# Side-chain substitutions in a nanobody designed against ester cyclase

Target, ester cyclase: MELIEVAKSWLKAMNEHDIDKMSSLCWKDAVGDEVAEPPPAEGSEQIATSYRELFTAYPDCAAEILNIFSGQNQVLAEVRWAGTNKGDFRGTPATGKFVDIRIAYIFKVDEKKISRITEYYDAATLARQIGLSP

Starting nanobody (both chains are numbered sequentially): EVQLVESGGGLVQAGGSLRLSCAASGSTLSDFYTRWYRQAPGKQRELVASIFSSGTADYVDSVKGRFTISRDNAENTLYLQMNSLKPEDTAVYYCWDVDPSRGGAEYWGQGTQVTVSS

All structures and binding effects described here were computed, not measured.

## Design 1

The binder's Phe52 was changed to Gly, Tyr59 to Met and Glu106 to Met. In CDR2, Phe52 had rested on the target's Ala62, Ala63 and Glu64, and the Tyr59 backbone had hydrogen-bonded to target Lys12. In CDR3, Glu106 had formed a salt bridge with target Lys86.

Following these substitutions, predicted binding was greatly reduced, and the starting design remained the incumbent, or best so far. No reliable pose emerged. Losing both a ring and a charge pair was a plausible cause, although their effects could not be separated.

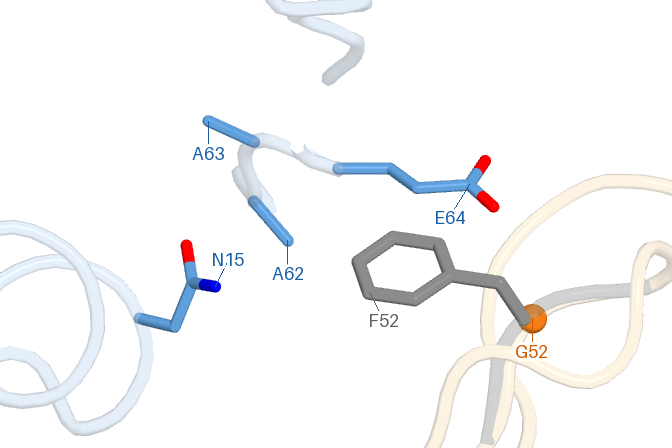
Phe52 to Gly, overlaid on the incumbent's pose, with the old side chain gray, the new residue orange and target Asn15, Ala62, Ala63 and Glu64 blue. Here and below, any dashes link polar atoms that lie close in one sampled model; the text counts only contacts that most of the models share.

## Design 2

The binder's Glu106, partner of target Lys86, was changed to Pro.

This substitution seemed unfavorable to predicted binding and was dropped. The binder's placement became uncertain. Proline removes the charge and restricts the backbone, and either could have unsettled CDR3.

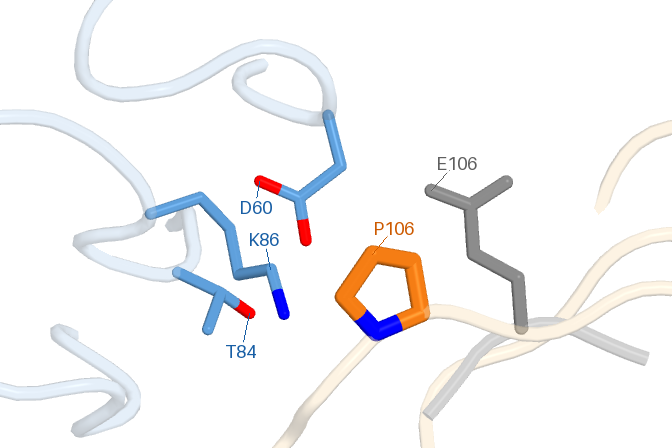
Glu106 to Pro, with target Asp60, Thr84 and Lys86.

## Design 3

Three binder CDR3 residues changed: Pro100 to Tyr, Gly103 to Arg and Gly104 to Tyr. Pro100 had lain against target Phe98, Gly103 had grazed target Thr84, Lys86 and Gly96, and the Gly104 backbone had hydrogen-bonded to Lys86.

Introducing these sharply lowered predicted affinity, so the incumbent stayed. No dependable complex was obtained. Proline and glycine often set a loop's shape, and three bulky replacements may have distorted this one.

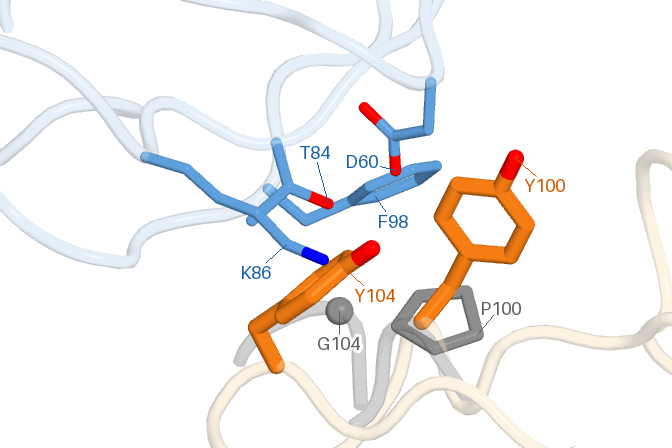
Pro100 to Tyr and Gly104 to Tyr, overlaid on the incumbent's pose, with target Thr84, Lys86 and Phe98.

## Design 4

The binder's Phe52, which covered the target strand from Ala62 to Glu64, was changed to Met.

Predicted affinity stood far below the incumbent's, and Phe52 was retained. The variant had no well-defined pose. Methionine is hydrophobic but flexible, and probably could not replace a flat ring lying across the strand.

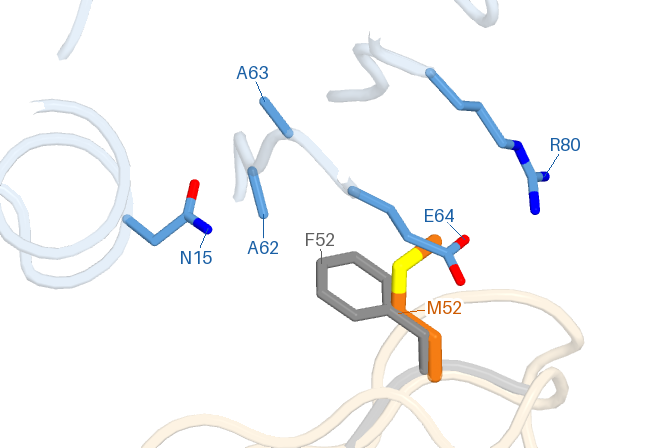
Phe52 to Met, overlaid on the incumbent's pose, with target Ala62, Ala63 and Glu64.

## Design 5

The binder's Tyr33 became Arg, Ser54 became Leu and Asp58 became Asn. Tyr33, in CDR1, had hydrogen-bonded to the target's Asp60 backbone and leaned on Ala62. In CDR2, Ser54 and Asp58 had hydrogen-bonded to target Glu64 and Asn15, respectively.

When these were tried, modelled binding dropped steeply, and the set was discarded. The complex could not be placed reliably. With three hydrogen-bonding groups altered together, no single substitution could be blamed.

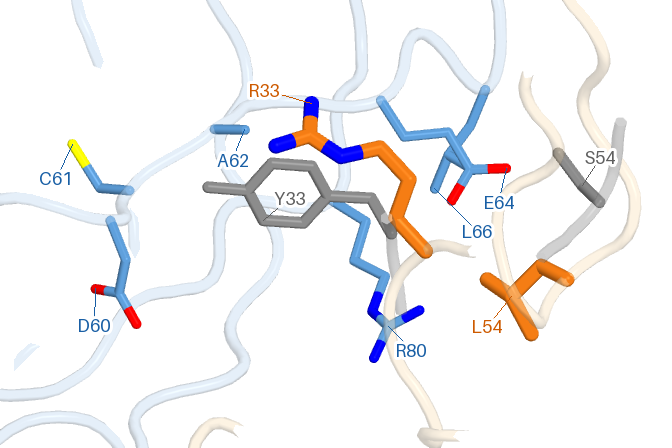
Tyr33 to Arg and Ser54 to Leu, with target Asp60, Ala62 and Glu64.

## Design 6

The binder's Ser54, hydrogen-bonded to target Glu64, was changed to Asp.

Against the incumbent, this design was predicted to bind far more weakly and was set aside. Its pose was uncertain. A hydroxyl can donate a hydrogen bond to glutamate, whereas a second carboxylate would probably repel it.

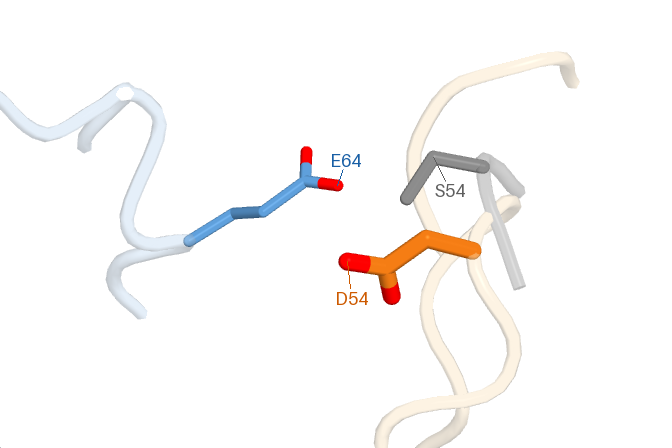
Ser54 to Asp, with target Glu64.

## Design 7

The binder's Phe52, lying over target Ala62 to Glu64, was changed to Ile.

Following this substitution, computed binding was much reduced, leaving the incumbent in place. Again no trustworthy pose emerged. Neither branched isoleucine nor flexible methionine had replaced the ring, suggesting that shape mattered here beyond hydrophobicity.

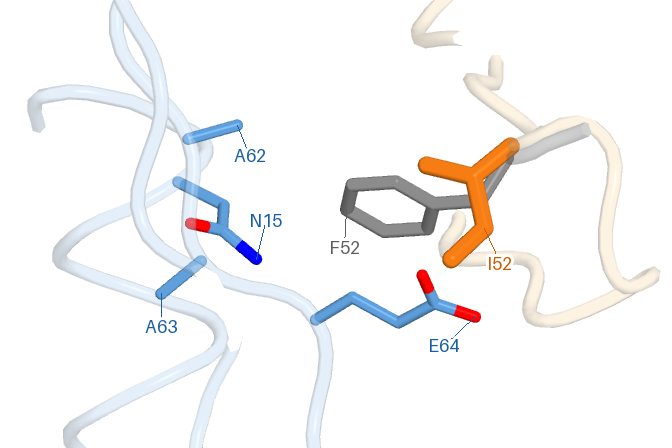
Phe52 to Ile, overlaid on the incumbent's pose, with target Ala62, Ala63 and Glu64.

## Design 8

The binder's Asp58, hydrogen-bonded to Asn15 on a target helix, was changed to Glu.

The substitution seemed highly favorable to predicted binding, and this design became the incumbent. Glu58 kept the bond to Asn15, while binder Phe32 lost its packing against target Phe98. These contacts did not explain the gain, though the extra methylene may have let the carboxylate reach Asn15 with less strain.

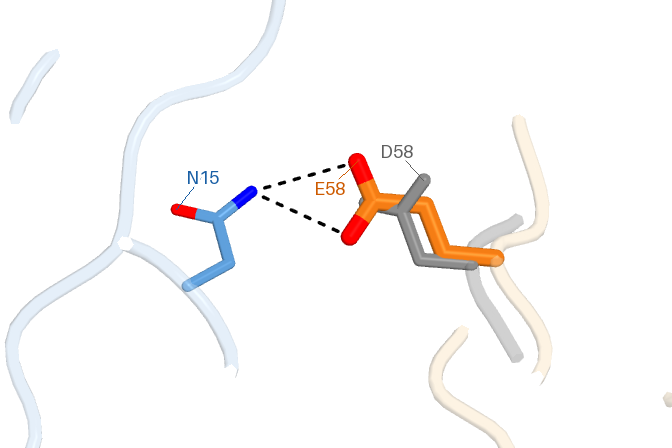
Asp58 to Glu, with target Asn15.

## Design 9

The binder's Tyr33 was changed to Gly. In the new incumbent it had packed against target Asp60 and Ala62 and hydrogen-bonded to the Asp60 backbone.

Introducing glycine greatly lowered predicted affinity, so Tyr33 stayed. No reliable pose remained. Removing the side chain probably left a gap and loosened the binder's backbone.

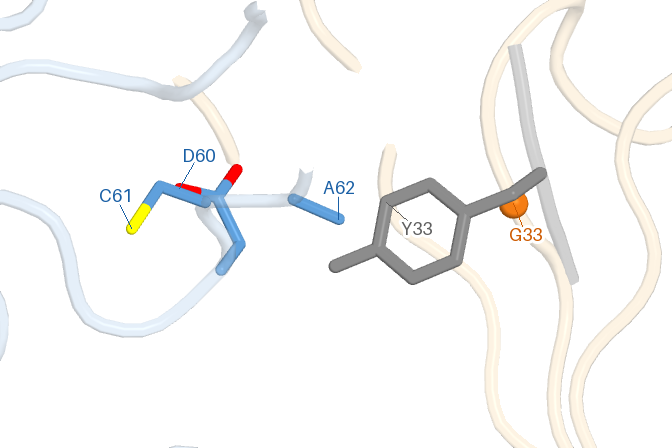
Tyr33 to Gly, with target Asp60, Cys61 and Ala62.

## Design 10

The binder's Tyr33, in contact with target Asp60 and Ala62, was changed to Pro.

Predicted affinity stood well below the incumbent's, a large loss, and proline was rejected. Pro33 only brushed Ala62. Binder Phe32 left target Ala62 and Arg80 for Phe98, and binder Arg35 moved its hydrogen bond from the target's Asn15 backbone to that of Asp60. Proline's constrained backbone may have displaced these neighbors.

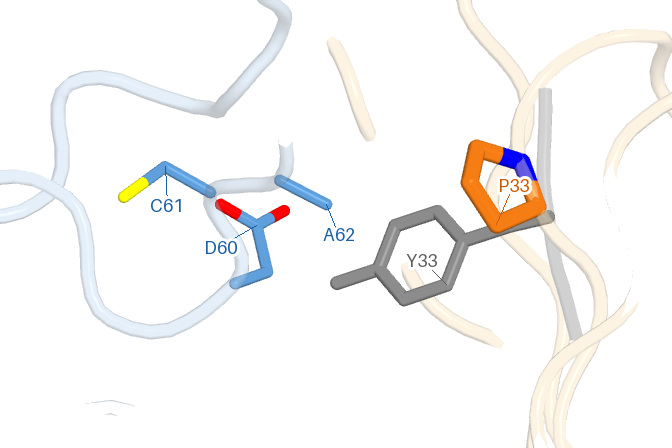
Tyr33 to Pro, with target Asp60, Cys61 and Ala62.

## Design 11

The binder's Glu106, salt-bridged to target Lys86, was changed to Gln.

With glutamine tried here, modelled binding fell sharply, and the incumbent stayed. Gln106 made only glancing contact with target Asp60 and Lys86. In this setting, the neutral amide apparently gave up the salt bridge without finding a replacement.

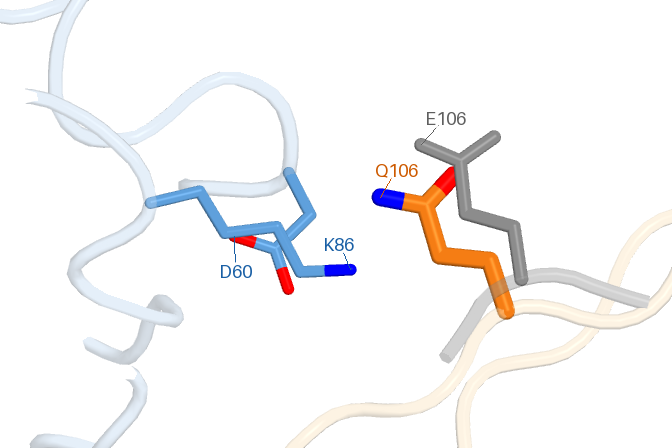
Glu106 to Gln, with target Asp60 and Lys86.

## Design 12

The binder's Phe32 became Leu, Phe52 became Met and Gly104 became Tyr. Phe32, in CDR1, had packed against target Ala62, Arg80 and Ala82, Phe52 had covered Ala62 to Glu64, and the Gly104 backbone had bonded to target Lys86.

Compared with the incumbent, predicted binding was far weaker, and none was kept. The pose was unresolved. Met52 alone had been damaging in design 4, so this revealed little about the other two.

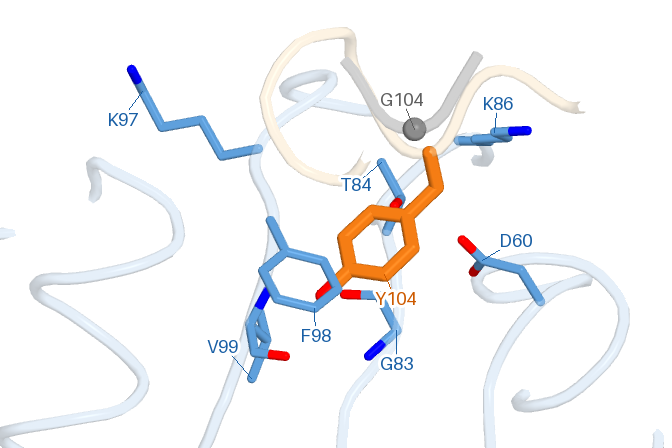
Gly104 to Tyr, overlaid on the incumbent's pose, with target Thr84, Lys86 and Phe98.

## Design 13

The binder's Tyr33 became Leu, Val98 became Ile and Glu106 became Gln. Tyr33 had contacted target Asp60 and Ala62, Val98 in CDR3 had grazed Asp60, and Glu106 had paired with target Lys86.

Following these substitutions, predicted binding was enhanced, and all three joined Glu58 in a new incumbent. Leu33 only skimmed Ala62, but Ile98 packed against target Phe98 and Gln106 hydrogen-bonded to Asp60. Elsewhere in the binder, Asp31 gained a salt bridge to target Arg80, Ser54 a backbone hydrogen bond to Glu64, and Glu58 packing against Lys12. Phe52 lost contact with Ala62, and Gly104 lost its bond to Lys86.

Gln106 alone had been unfavorable, so its effect apparently depended on context. The smaller Leu33 and larger Ile98 may have let the binder settle differently, but neither was tested alone.

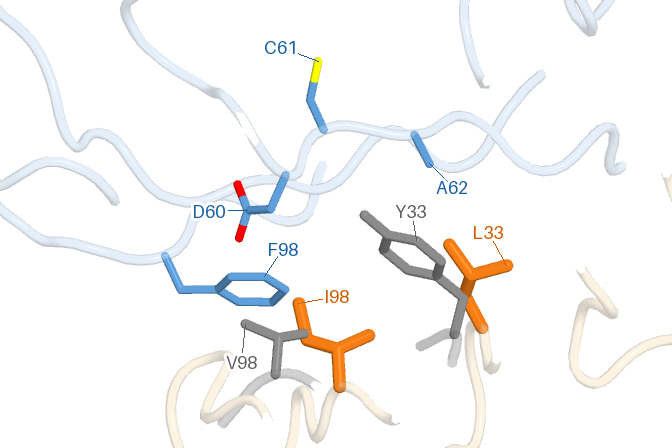
Tyr33 to Leu and Val98 to Ile, with target Asp60, Ala62 and Phe98.

## Design 14

The binder's Asp31, in CDR1, was changed to Leu. It had held target Arg80 through a salt bridge and a backbone hydrogen bond.

This seemed strongly unfavorable to predicted binding, and Asp31 stayed. Leu31 scarcely reached Arg80. Binder Phe52 regained target Ala62, but Ser54 lost its backbone bond to Glu64. Losing the charge pair probably mattered, since leucine offers arginine no polar partner.

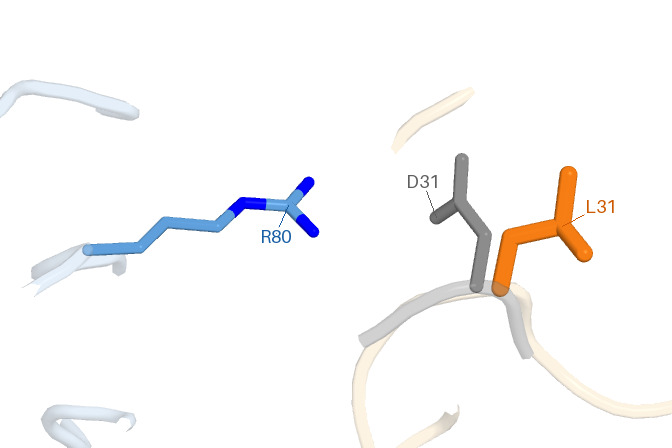
Asp31 to Leu, with target Arg80.

## Design 15

The binder's Glu58, which packed against target Lys12 and hydrogen-bonded to Asn15, was changed to Gln.

Introducing the amide greatly lowered predicted affinity, so Glu58 was retained. Gln58 still bonded to Asn15, but the Lys12 packing disappeared, as did binder Ser54's backbone bond to target Glu64. Together with design 8, this suggested that both length and negative charge mattered, perhaps because of the nearby lysine.

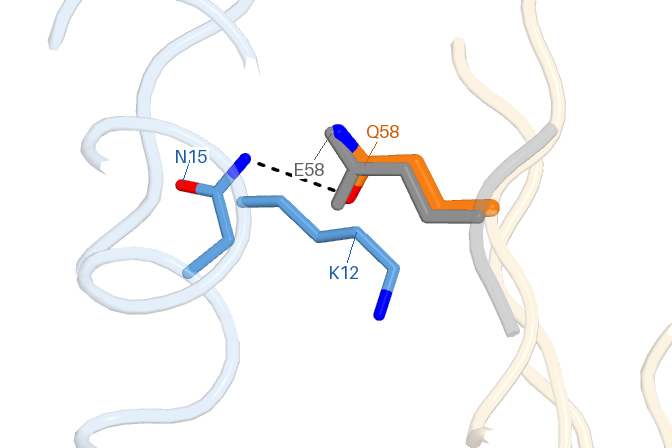
Glu58 to Gln, with target Lys12 and Asn15.

## Design 16

The binder's Tyr59, whose backbone hydrogen-bonded to target Lys12, was changed to Ser.

Predicted affinity stood about level with that of the incumbent, which was kept. Ser59 preserved the backbone bond, although binder Glu58 lost its bond to target Asn15. The ring was probably dispensable because this position bound through its main chain.

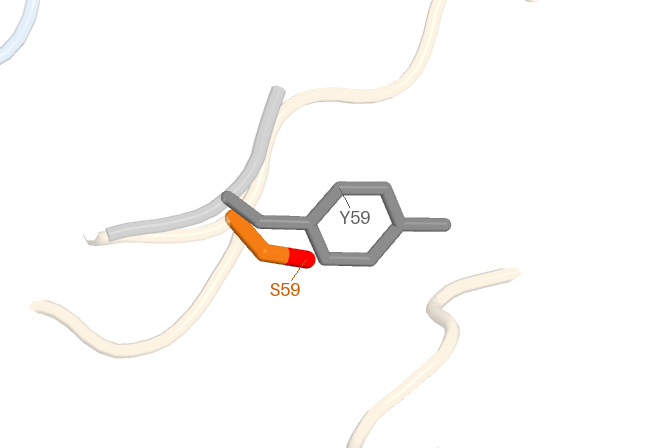
Tyr59 to Ser, with no target residue near enough to be drawn.

## Design 17

The binder's Phe32 became Tyr, Ser54 became Lys and Gly103 became Ala. Phe32 had packed against target Ala62, Arg80 and Ala82, Ser54 had bonded twice to Glu64, and Gly103 had grazed target Phe98.

When these were tried, modelled binding dropped steeply, and the incumbent stayed. Tyr32 hydrogen-bonded to the Ala62 backbone and still packed against Arg80 and Ala82. Lys54 only brushed target Glu64 and Leu66, and Ala103 still grazed Phe98. Binder Val60 gained packing against target Glu16, but the Asp31 salt bridge and Ile98 packing were lost. Lysine may have been too long to replace serine despite its complementary charge, though its effect was not isolated.

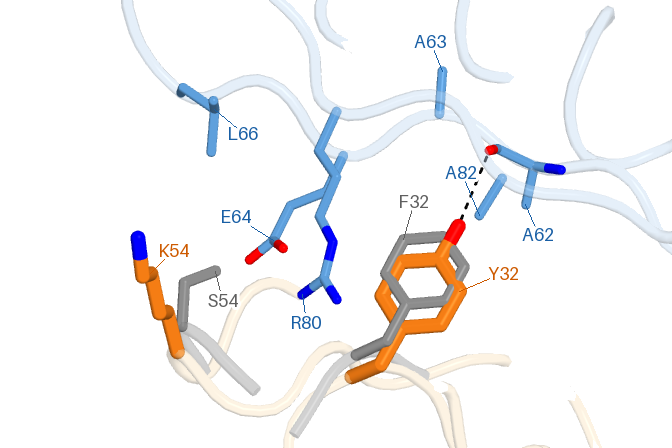
Phe32 to Tyr and Ser54 to Lys, with target Ala62, Glu64, Arg80 and Ala82.

## Design 18

The binder's Phe32, packed against target Ala62, Arg80 and Ala82, was changed to Ala.

Against the incumbent, predicted binding was far weaker, and Phe32 stayed. No dependable pose was found. A methyl group probably could not fill the space over the two small target alanines.

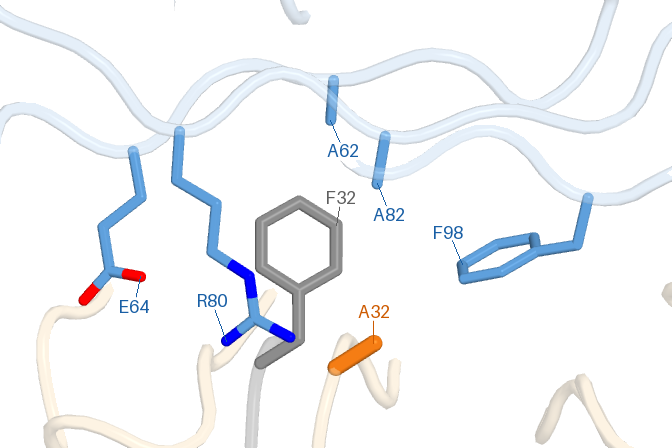
Phe32 to Ala, with target Ala62, Arg80 and Ala82.

## What the predictions favored

Design 13 was the best overall, carrying Asp58 to Glu, Tyr33 to Leu, Val98 to Ile and Glu106 to Gln. It had a confidently modelled interface and was predicted to bind far better than the starting nanobody.

Final sequence: EVQLVESGGGLVQAGGSLRLSCAASGSTLSDFLTRWYRQAPGKQRELVASIFSSGTAEYVDSVKGRFTISRDNAENTLYLQMNSLKPEDTAVYYCWDIDPSRGGAQYWGQGTQVTVSS

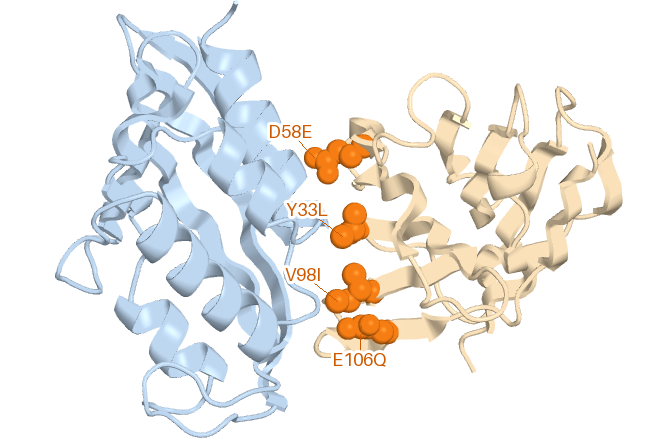
The final complex, with the target pale blue, the binder pale orange and the substituted side chains as orange spheres.

On the target's strands, the predictions favored binder phenylalanines at 32, over Ala62, Arg80 and Ala82, and at 52, over Ala63 and Glu64. Around these they favored closely matched polar groups: acidic Asp31 for target Arg80, the small Ser54 hydroxyl for Glu64, and the longer acid Glu58 for Lys12 and Asn15.

Binder Leu33, Ile98 and Gln106 were favored as a set, with Ile98 joining Pro100 against target Phe98 and Gln106 bonding to Asp60. Binder Arg35, Leu47 and Asp61 met target Asn15, Glu16 and Lys12, respectively, but were never varied. Position 59 bound through its backbone and tolerated serine.

The predictions argued against replacing either phenylalanine with a nonaromatic residue, removing the charge at 31 or 58, placing an acid opposite target Glu64, or putting glycine or proline at 33. They also disfavored crowding CDR3 with several bulky side chains, or giving up the salt bridge to target Lys86 without compensating contacts.